Antibody Fv variants against an Erysipelothrix GntR-family transcriptional regulator

Target sequence: MSLKNSSVAIYRQIIEYFELEIASGRLKAGDRIESIRALALFFKVNPNTVQKALNELERDGLIETDRTNGKFVTDKKDIIKKLRSELGRRYSVVFVEKTKTLGLDLEETLSLLKHEWEVGKDE

Starting Fv: VH: QITLKESGPTLVKPTQTLTLTCTFSGFSLSTEGYEVSWIRQPPGKALEWLASINSRDIKANNPSLKSRLTVTKDTSKNQVVLTMTNMDPVDTATYYCARMREYPEEPGEFNIWGQGTLVTVSS VL: DIQMTQSPSSLSTSVGDRVTITCRASQDIIKYLAWYQQKPGKAPKLLIYAADLLASGVASRFSGSGSGTDFTFTISSLQPEDVATYFCQQDIAYPLTFGQGTKLEIK

Here is the predicted structure of the unmutated complex.
Amino acid sequence: MSLKNSSVAIYRQIIEYFELEIASGRLKAGDRIESIRALALFFKVNPNTVQKALNELERDGLIETDRTNGKFVTDKKDIIKKLRSELGRRYSVVFVEKTKTLGLDLEETLSLLKHEWEVGKDE
Amino acid sequence: QITLKESGPTLVKPTQTLTLTCTFSGFSLSTEGYEVSWIRQPPGKALEWLASINSRDIKANNPSLKSRLTVTKDTSKNQVVLTMTNMDPVDTATYYCARMREYPEEPGEFNIWGQGTLVTVSS
Amino acid sequence: DIQMTQSPSSLSTSVGDRVTITCRASQDIIKYLAWYQQKPGKAPKLLIYAADLLASGVASRFSGSGSGTDFTFTISSLQPEDVATYFCQQDIAYPLTFGQGTKLEIK
């Protein structure tokens, strides 16, 4: 996988990747995080950048270190729930900003959102 | 006690495919935390890493040899297999398999090497 | 790729002497550096991992230090059984890479 957003620091993009994987449940509570060298290969980045990202994820409580077993997604459901809500809020803020810029009112915006939600639901 | 042993042909003709098997005991690739690596050493020269495979079937190959290498595992037999195509006399070396720690940032059991097998490639 | 450069390539010294071998990485590898001992016809044996941690069962006269790009391996008092080739290895990134080795001999 290649990180392509030049306006965001690489280690931040790695953090955002893991935040989304954890919040969506694609990485589940208790899942093992790949090693620094495997992640550096996967992201095509310097391993020190991966280390910086993992240190911040651990500082935020999203991943935990087990002395003999490596790094894992936290099993604390409250932390994962809070992350999901915060990401949902961030996306909603951007969505509202963009739709207001287009001159859509709340009712129009809710109608569009509901329609797009139903199209994606059948996947 | 953890042991690894390399097996396969000791003499190969140019252009032939080399298949080497690493059989190990005292640990399993069904358990996370380790990878098995293939490393070679030409006579009188430095060690060269070839490929690695871990418990989740994550593979890494030396990019200088990328299309020539295939690494696979059979967890039930405690075996890892290296296939190297289009052998050439410059590939004459002692071939080792080794258990490497997957997470170099964590304390744990030390890396352990097999005894090695000399493979000679001659016309 | 991370290149590992070892110095010296060979060393001849006396029993009881302090031996120092250096290893330089072409980029920052933090402390993800191992030291191995290899005797002729034998597999490498891990001595030091994480730059400065002694592997299980290894004699205390062996030690390592350093971080970032510059690392040092030391034998505090050379013993006859320490005649071997010593090499470093980084394990922060694929491809895993090794120093070219230092052949240690006794005068």

The site on this GntR-family regulator covers R32 to L41, N46 to Q51, and a strand-and-loop segment from T65 to K71. Antibody residues are always marked heavy or light, and unmarked residues belong to the target. Numbering runs sequentially along each chain and follows no antibody scheme. All structures and changes in binding are computed predictions, with no measurement to confirm them. Each variant is made from the working design, the best so far, and compared with it.

Heavy Y103H with light Y94E replaces two tyrosines. The first lies against R32 and S35 and hydrogen-bonds to R32 and the I33 backbone, while the second rests on R37. The pair is expected to hurt badly. No reliable pose emerges, so lost aromatic packing is only a plausible cause, and neither mutation can be singled out.

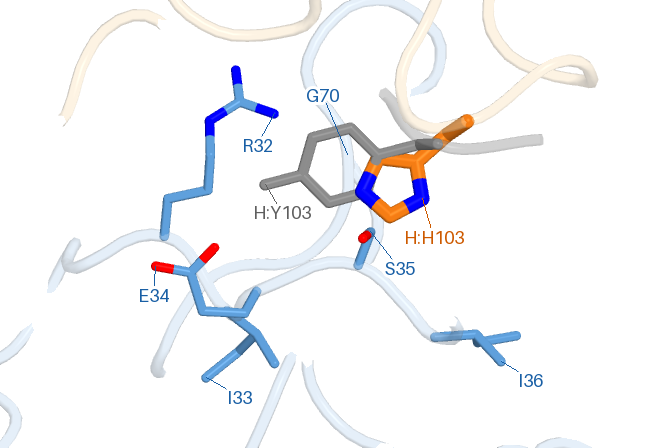
Heavy Y103H is overlaid on the earlier pose near R32 to I36 and G70, with the old side chain gray, the new one orange and target residues blue. In every panel, a dashed line is a polar contact in that particular model; the text follows the consensus of the predictions, so the two can differ.

Heavy P107E/F110G changes a CDR-H3 proline that grazes R67 and a phenylalanine with no lasting target contact. This is expected to help, and it becomes the working design. Heavy E107 lies against R67 and forms a backbone-to-backbone hydrogen bond with it, while heavy G110 stays off the target. Heavy E106 also gains contact with G70, and light Y94 with L41. Removing proline may free the backbone to pair with the target loop.

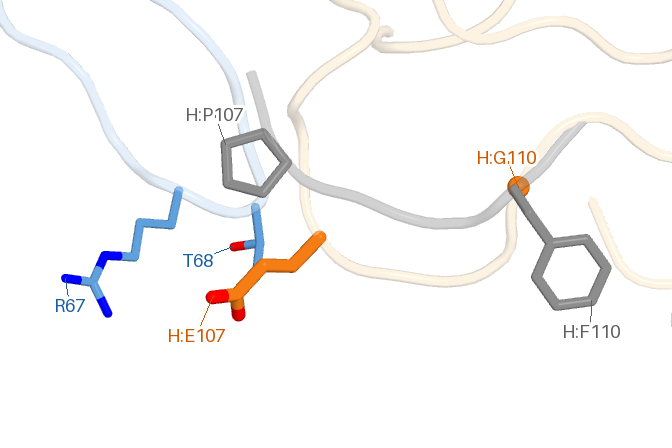
Heavy P107E/F110G is shown near R67 and T68, with the old binder laid onto the new pose.

Light I92E puts a charge where a CDR-L3 isoleucine sits against P47. It is expected to hurt severely. The complex cannot be modelled with confidence, but a carboxylate probably suits the nonpolar proline ring poorly.

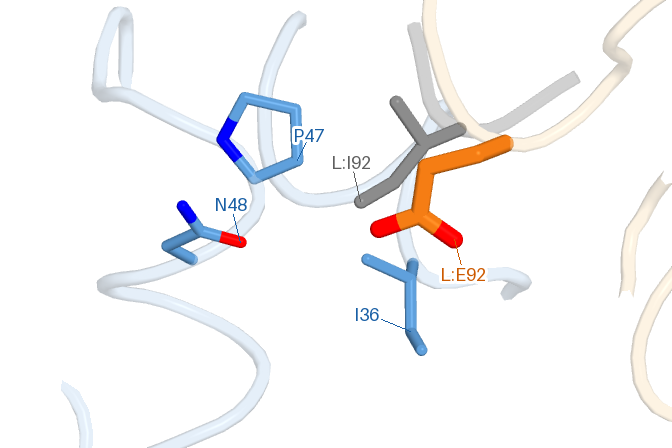
Light I92E is shown with I36, P47 and N48.

Heavy R56K swaps a CDR-H2 arginine that hydrogen-bonds to the R32 backbone and meets E34 through packing and a salt bridge. Little change is expected, and the arginine stays. Lysine keeps only the salt bridge, which suggests that charge is the useful feature here.

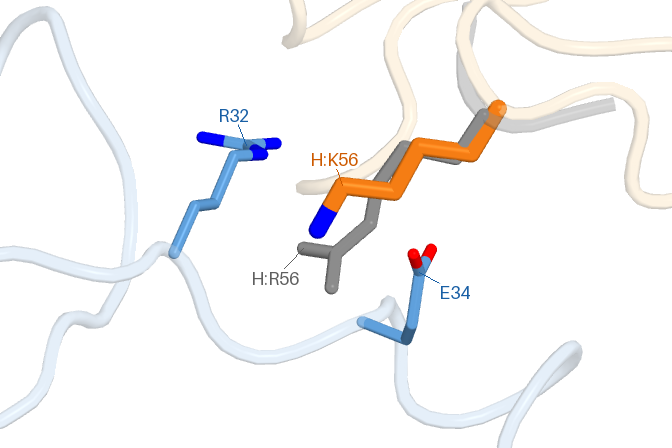
Heavy R56K is shown with R32 and E34.

Heavy R101F with light D91N alters two residues whose backbones hydrogen-bond to R37. The expected effect is neutral, and neither is kept. Light N91 preserves its bond, whereas heavy F101 only brushes R37. Neither original side chain appears essential.

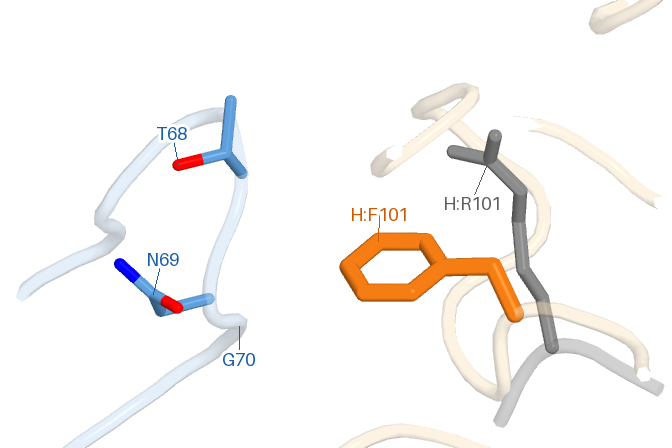
Heavy R101F is shown with T68, N69 and G70.

Heavy E35S removes the CDR-H1 carboxylate that forms a salt bridge with R37. The mutation is expected to hurt. Serine hardly reaches the arginine, and although heavy E102 switches its salt bridge from R32 to R37, that apparently does not replace the original pairing.

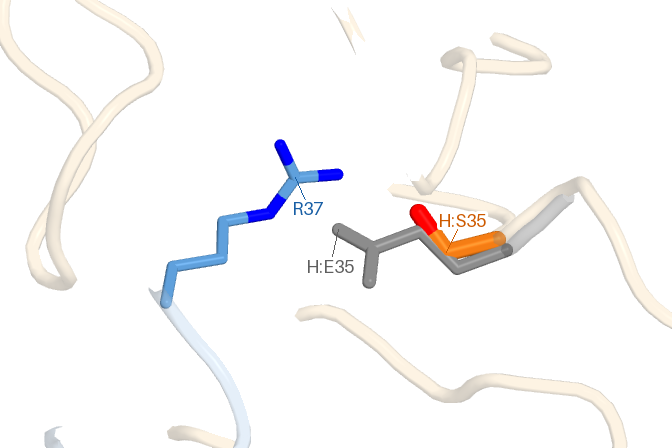
Heavy E35S is shown with R37.

Heavy R101G/E107P changes two residues that make backbone hydrogen bonds, to R37 and R67 respectively. Together they are expected to hurt. Glycine keeps the bond to R37, but proline loses the bond and most of the contact with R67. Proline has no backbone NH to donate, making it the likelier cause, though glycine may also loosen the loop.

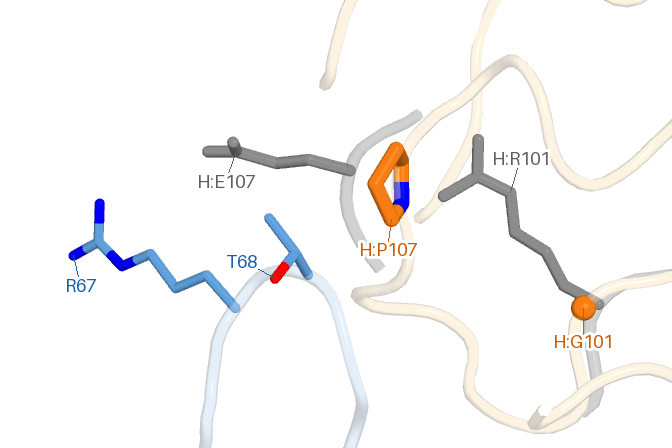
Heavy R101G/E107P is shown with R67 and T68.

Heavy E106M replaces a glutamate that pairs with R32, touches G70 and hydrogen-bonds to the G70 backbone. The change is expected to help and joins the working design. Methionine lies along T68, N69 and G70, while heavy E32 forms a salt bridge with R32 and light Y94 gains a hydrogen bond to R37. A flexible, nonpolar side chain seems to cover this target loop better than a charged one.

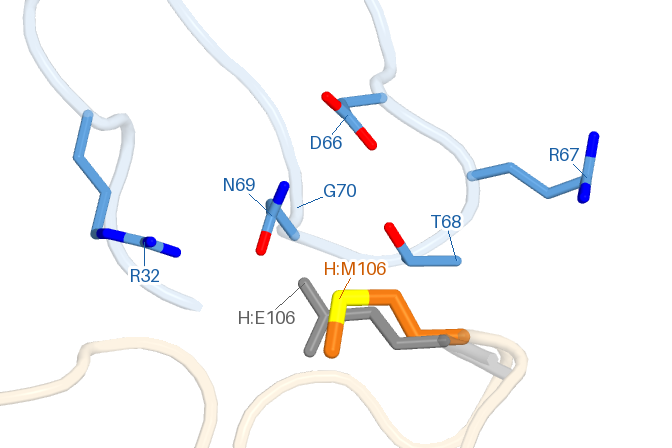
Heavy E106M is shown with R32 and D66 to G70.

Heavy Y103H with light I92W changes the tyrosine that now bonds to R32 and I33 and covers E34, S35 and G70, along with the isoleucine on P47. This variant is expected to hurt. Histidine retains only the S35 and G70 contacts. Tryptophan spreads over I36, P47, N48 and Q51 and bonds to N48, but light D28 and light I30 lose contacts with N48. Either the smaller heavy-chain ring or crowding in the light chain could be responsible.

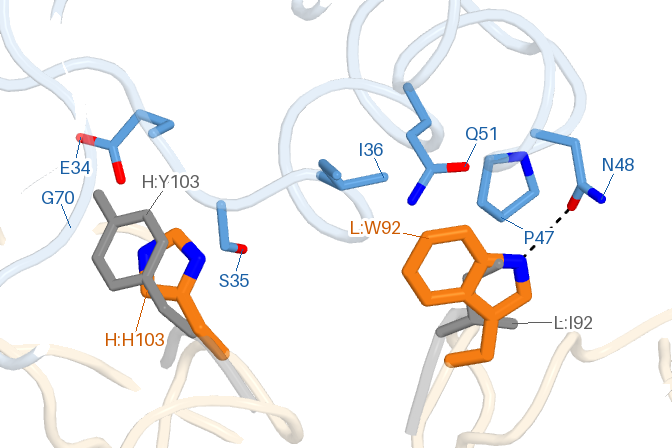
Heavy Y103H and light I92W are shown with E34 to I36, P47, N48, Q51 and G70.

Light I92M gives the position facing P47 a longer, unbranched side chain. Predicted binding is about the same, so isoleucine remains. Methionine reaches I36 and N48 as well as P47, but light D28 and light I30 again give up contacts with N48, perhaps cancelling the gain.

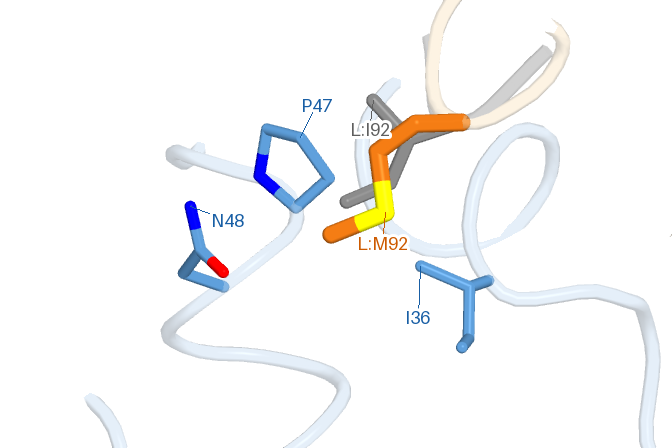
Light I92M is shown with I36, P47 and N48.

Light Y94Q replaces the tyrosine that both rests on R37 and hydrogen-bonds to it. On its own, this is expected to hurt greatly. Glutamine still touches R37 but lacks the bond, and it probably cannot match the broad face an aromatic ring offers an arginine.

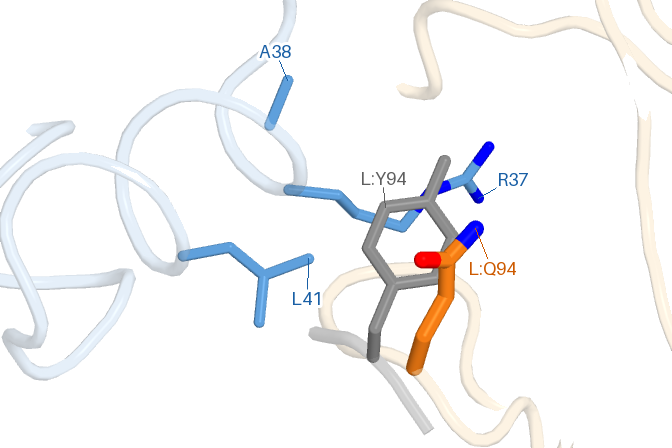
Light Y94Q is shown with R37, A38 and L41.

Heavy R56A with light A93M trims the arginine paired with E34 and enlarges an alanine that skims R37 and P47. The combination is expected to hurt. The E34 salt bridge disappears, and while light M93 settles on P47, light Y94 loses its bond to R37 and light L96 its contact there. The cost could come from either chain.

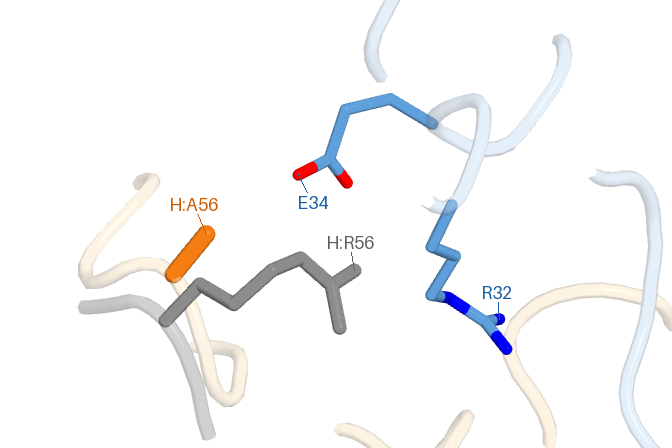
Heavy R56A is shown with R32 and E34.

Light D91Q/A93Y changes the aspartate whose backbone bonds to R37 and the same small alanine. It is expected to hurt substantially. Glutamine keeps the backbone bond, and tyrosine meets P47 and hydrogen-bonds to N46. However, light L96 leaves R37 and light D28 loses contacts with N48. Bulk at light 93 may disturb its neighbours, though no variant tests that alone.

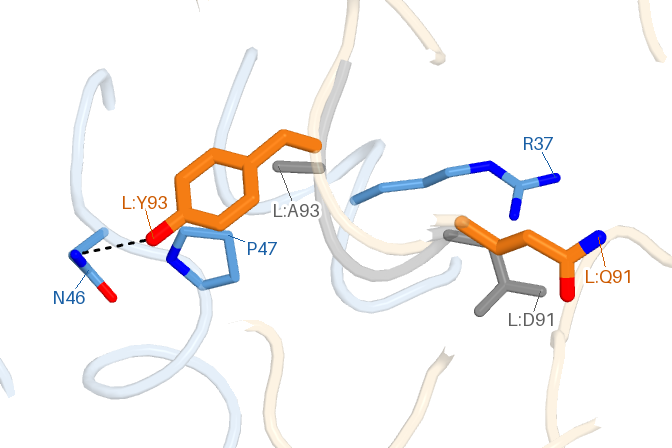
Light D91Q/A93Y is shown with R37, N46 and P47.

Heavy E102Q neutralizes a glutamate close to the like-charged E34. No real difference is expected, and the working design is unchanged. Glutamine makes only glancing contact with E34, S35 and R37, so the repulsion was probably minor.

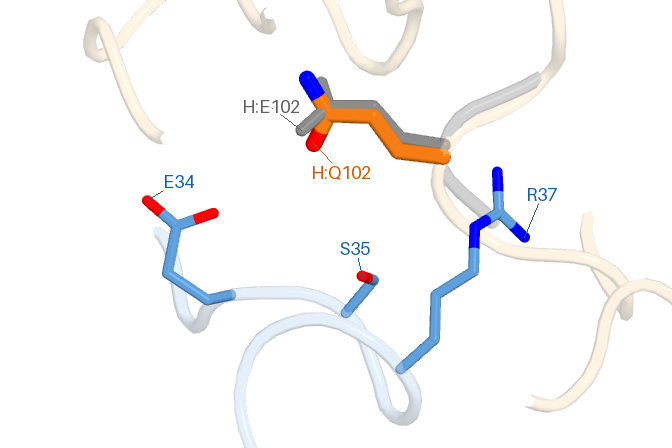
Heavy E102Q is shown with E34, S35 and R37.

Heavy P104I replaces a CDR-H3 proline that scarcely reaches R37. It is expected to help and is carried forward. Isoleucine makes no persistent target contact, so direct packing does not explain the result. Nearby, heavy Y103 gains contact with K71 and heavy E105 with T65, while heavy E32 lets go of R32. The loop may simply settle differently without the proline.

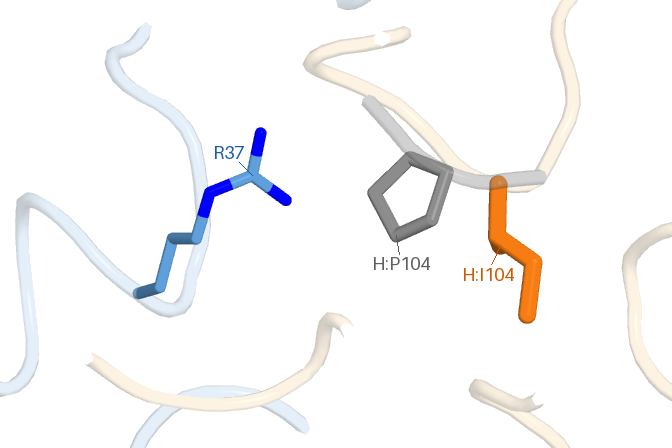
Heavy P104I is shown with R37.

Light I30N makes a polar residue of the CDR-L1 isoleucine lying against N48 and Q51. This mutation is expected to hurt. Asparagine barely meets either residue, suggesting that nonpolar packing serves better here even though both partners are polar.

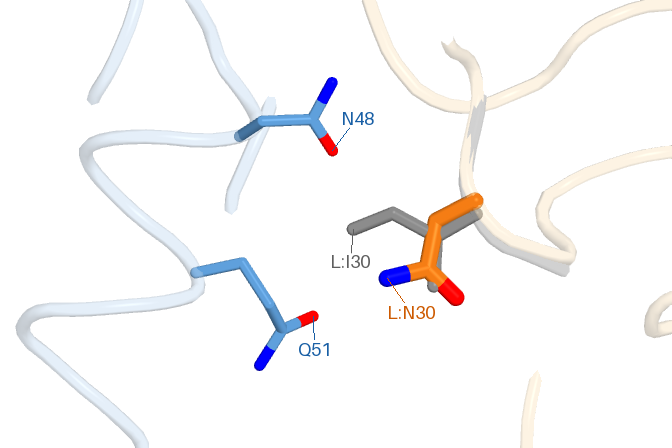
Light I30N is shown with N48 and Q51.

The best design overall carries heavy P104I/E106M/P107E/F110G with the light chain unchanged, and it is predicted to bind far better than the starting Fv.

Final Fv: VH: QITLKESGPTLVKPTQTLTLTCTFSGFSLSTEGYEVSWIRQPPGKALEWLASINSRDIKANNPSLKSRLTVTKDTSKNQVVLTMTNMDPVDTATYYCARMREYIEMEGEGNIWGQGTLVTVSS VL: DIQMTQSPSSLSTSVGDRVTITCRASQDIIKYLAWYQQKPGKAPKLLIYAADLLASGVASRFSGSGSGTDFTFTISSLQPEDVATYFCQQDIAYPLTFGQGTKLEIK

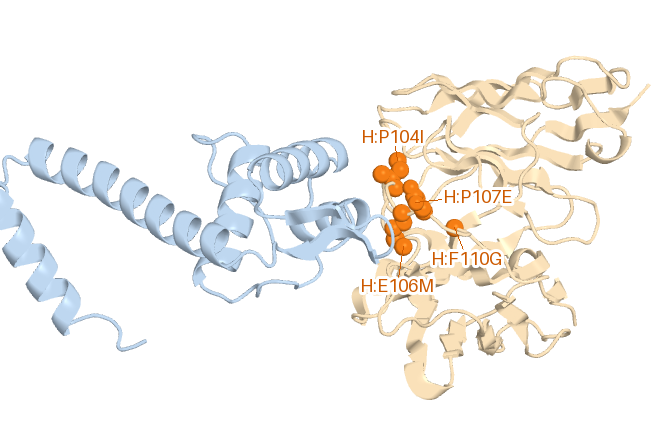
The whole final complex is shown with the target pale blue, the binder pale orange and the side chains that differ from the start as orange spheres.

The predictions favor a binder that surrounds R37 with an acid at heavy 35, an aromatic ring at light 94 and leucine at light 96, supported by backbone hydrogen bonds from heavy 101 and light 91. E34 appears to want a positive partner at heavy 56, either arginine or lysine. Tyrosine at heavy 103 spans two segments of the site, although it is never changed alone. Along T65 to K71, the favored CDR-H3 has methionine at heavy 106, a backbone free to hydrogen-bond at heavy 107, and isoleucine in place of proline at heavy 104.

Against P47, N48 and Q51, the predictions favor medium-sized nonpolar side chains at light 30 and light 92. They argue against a short polar residue at light 30, an acid at light 92, losing the acid or the ring beside R37 and, less certainly, bulk at light 93. Extra contacts from a larger side chain bring no predicted gain in these light-chain variants, where neighbouring residues lose contacts of their own.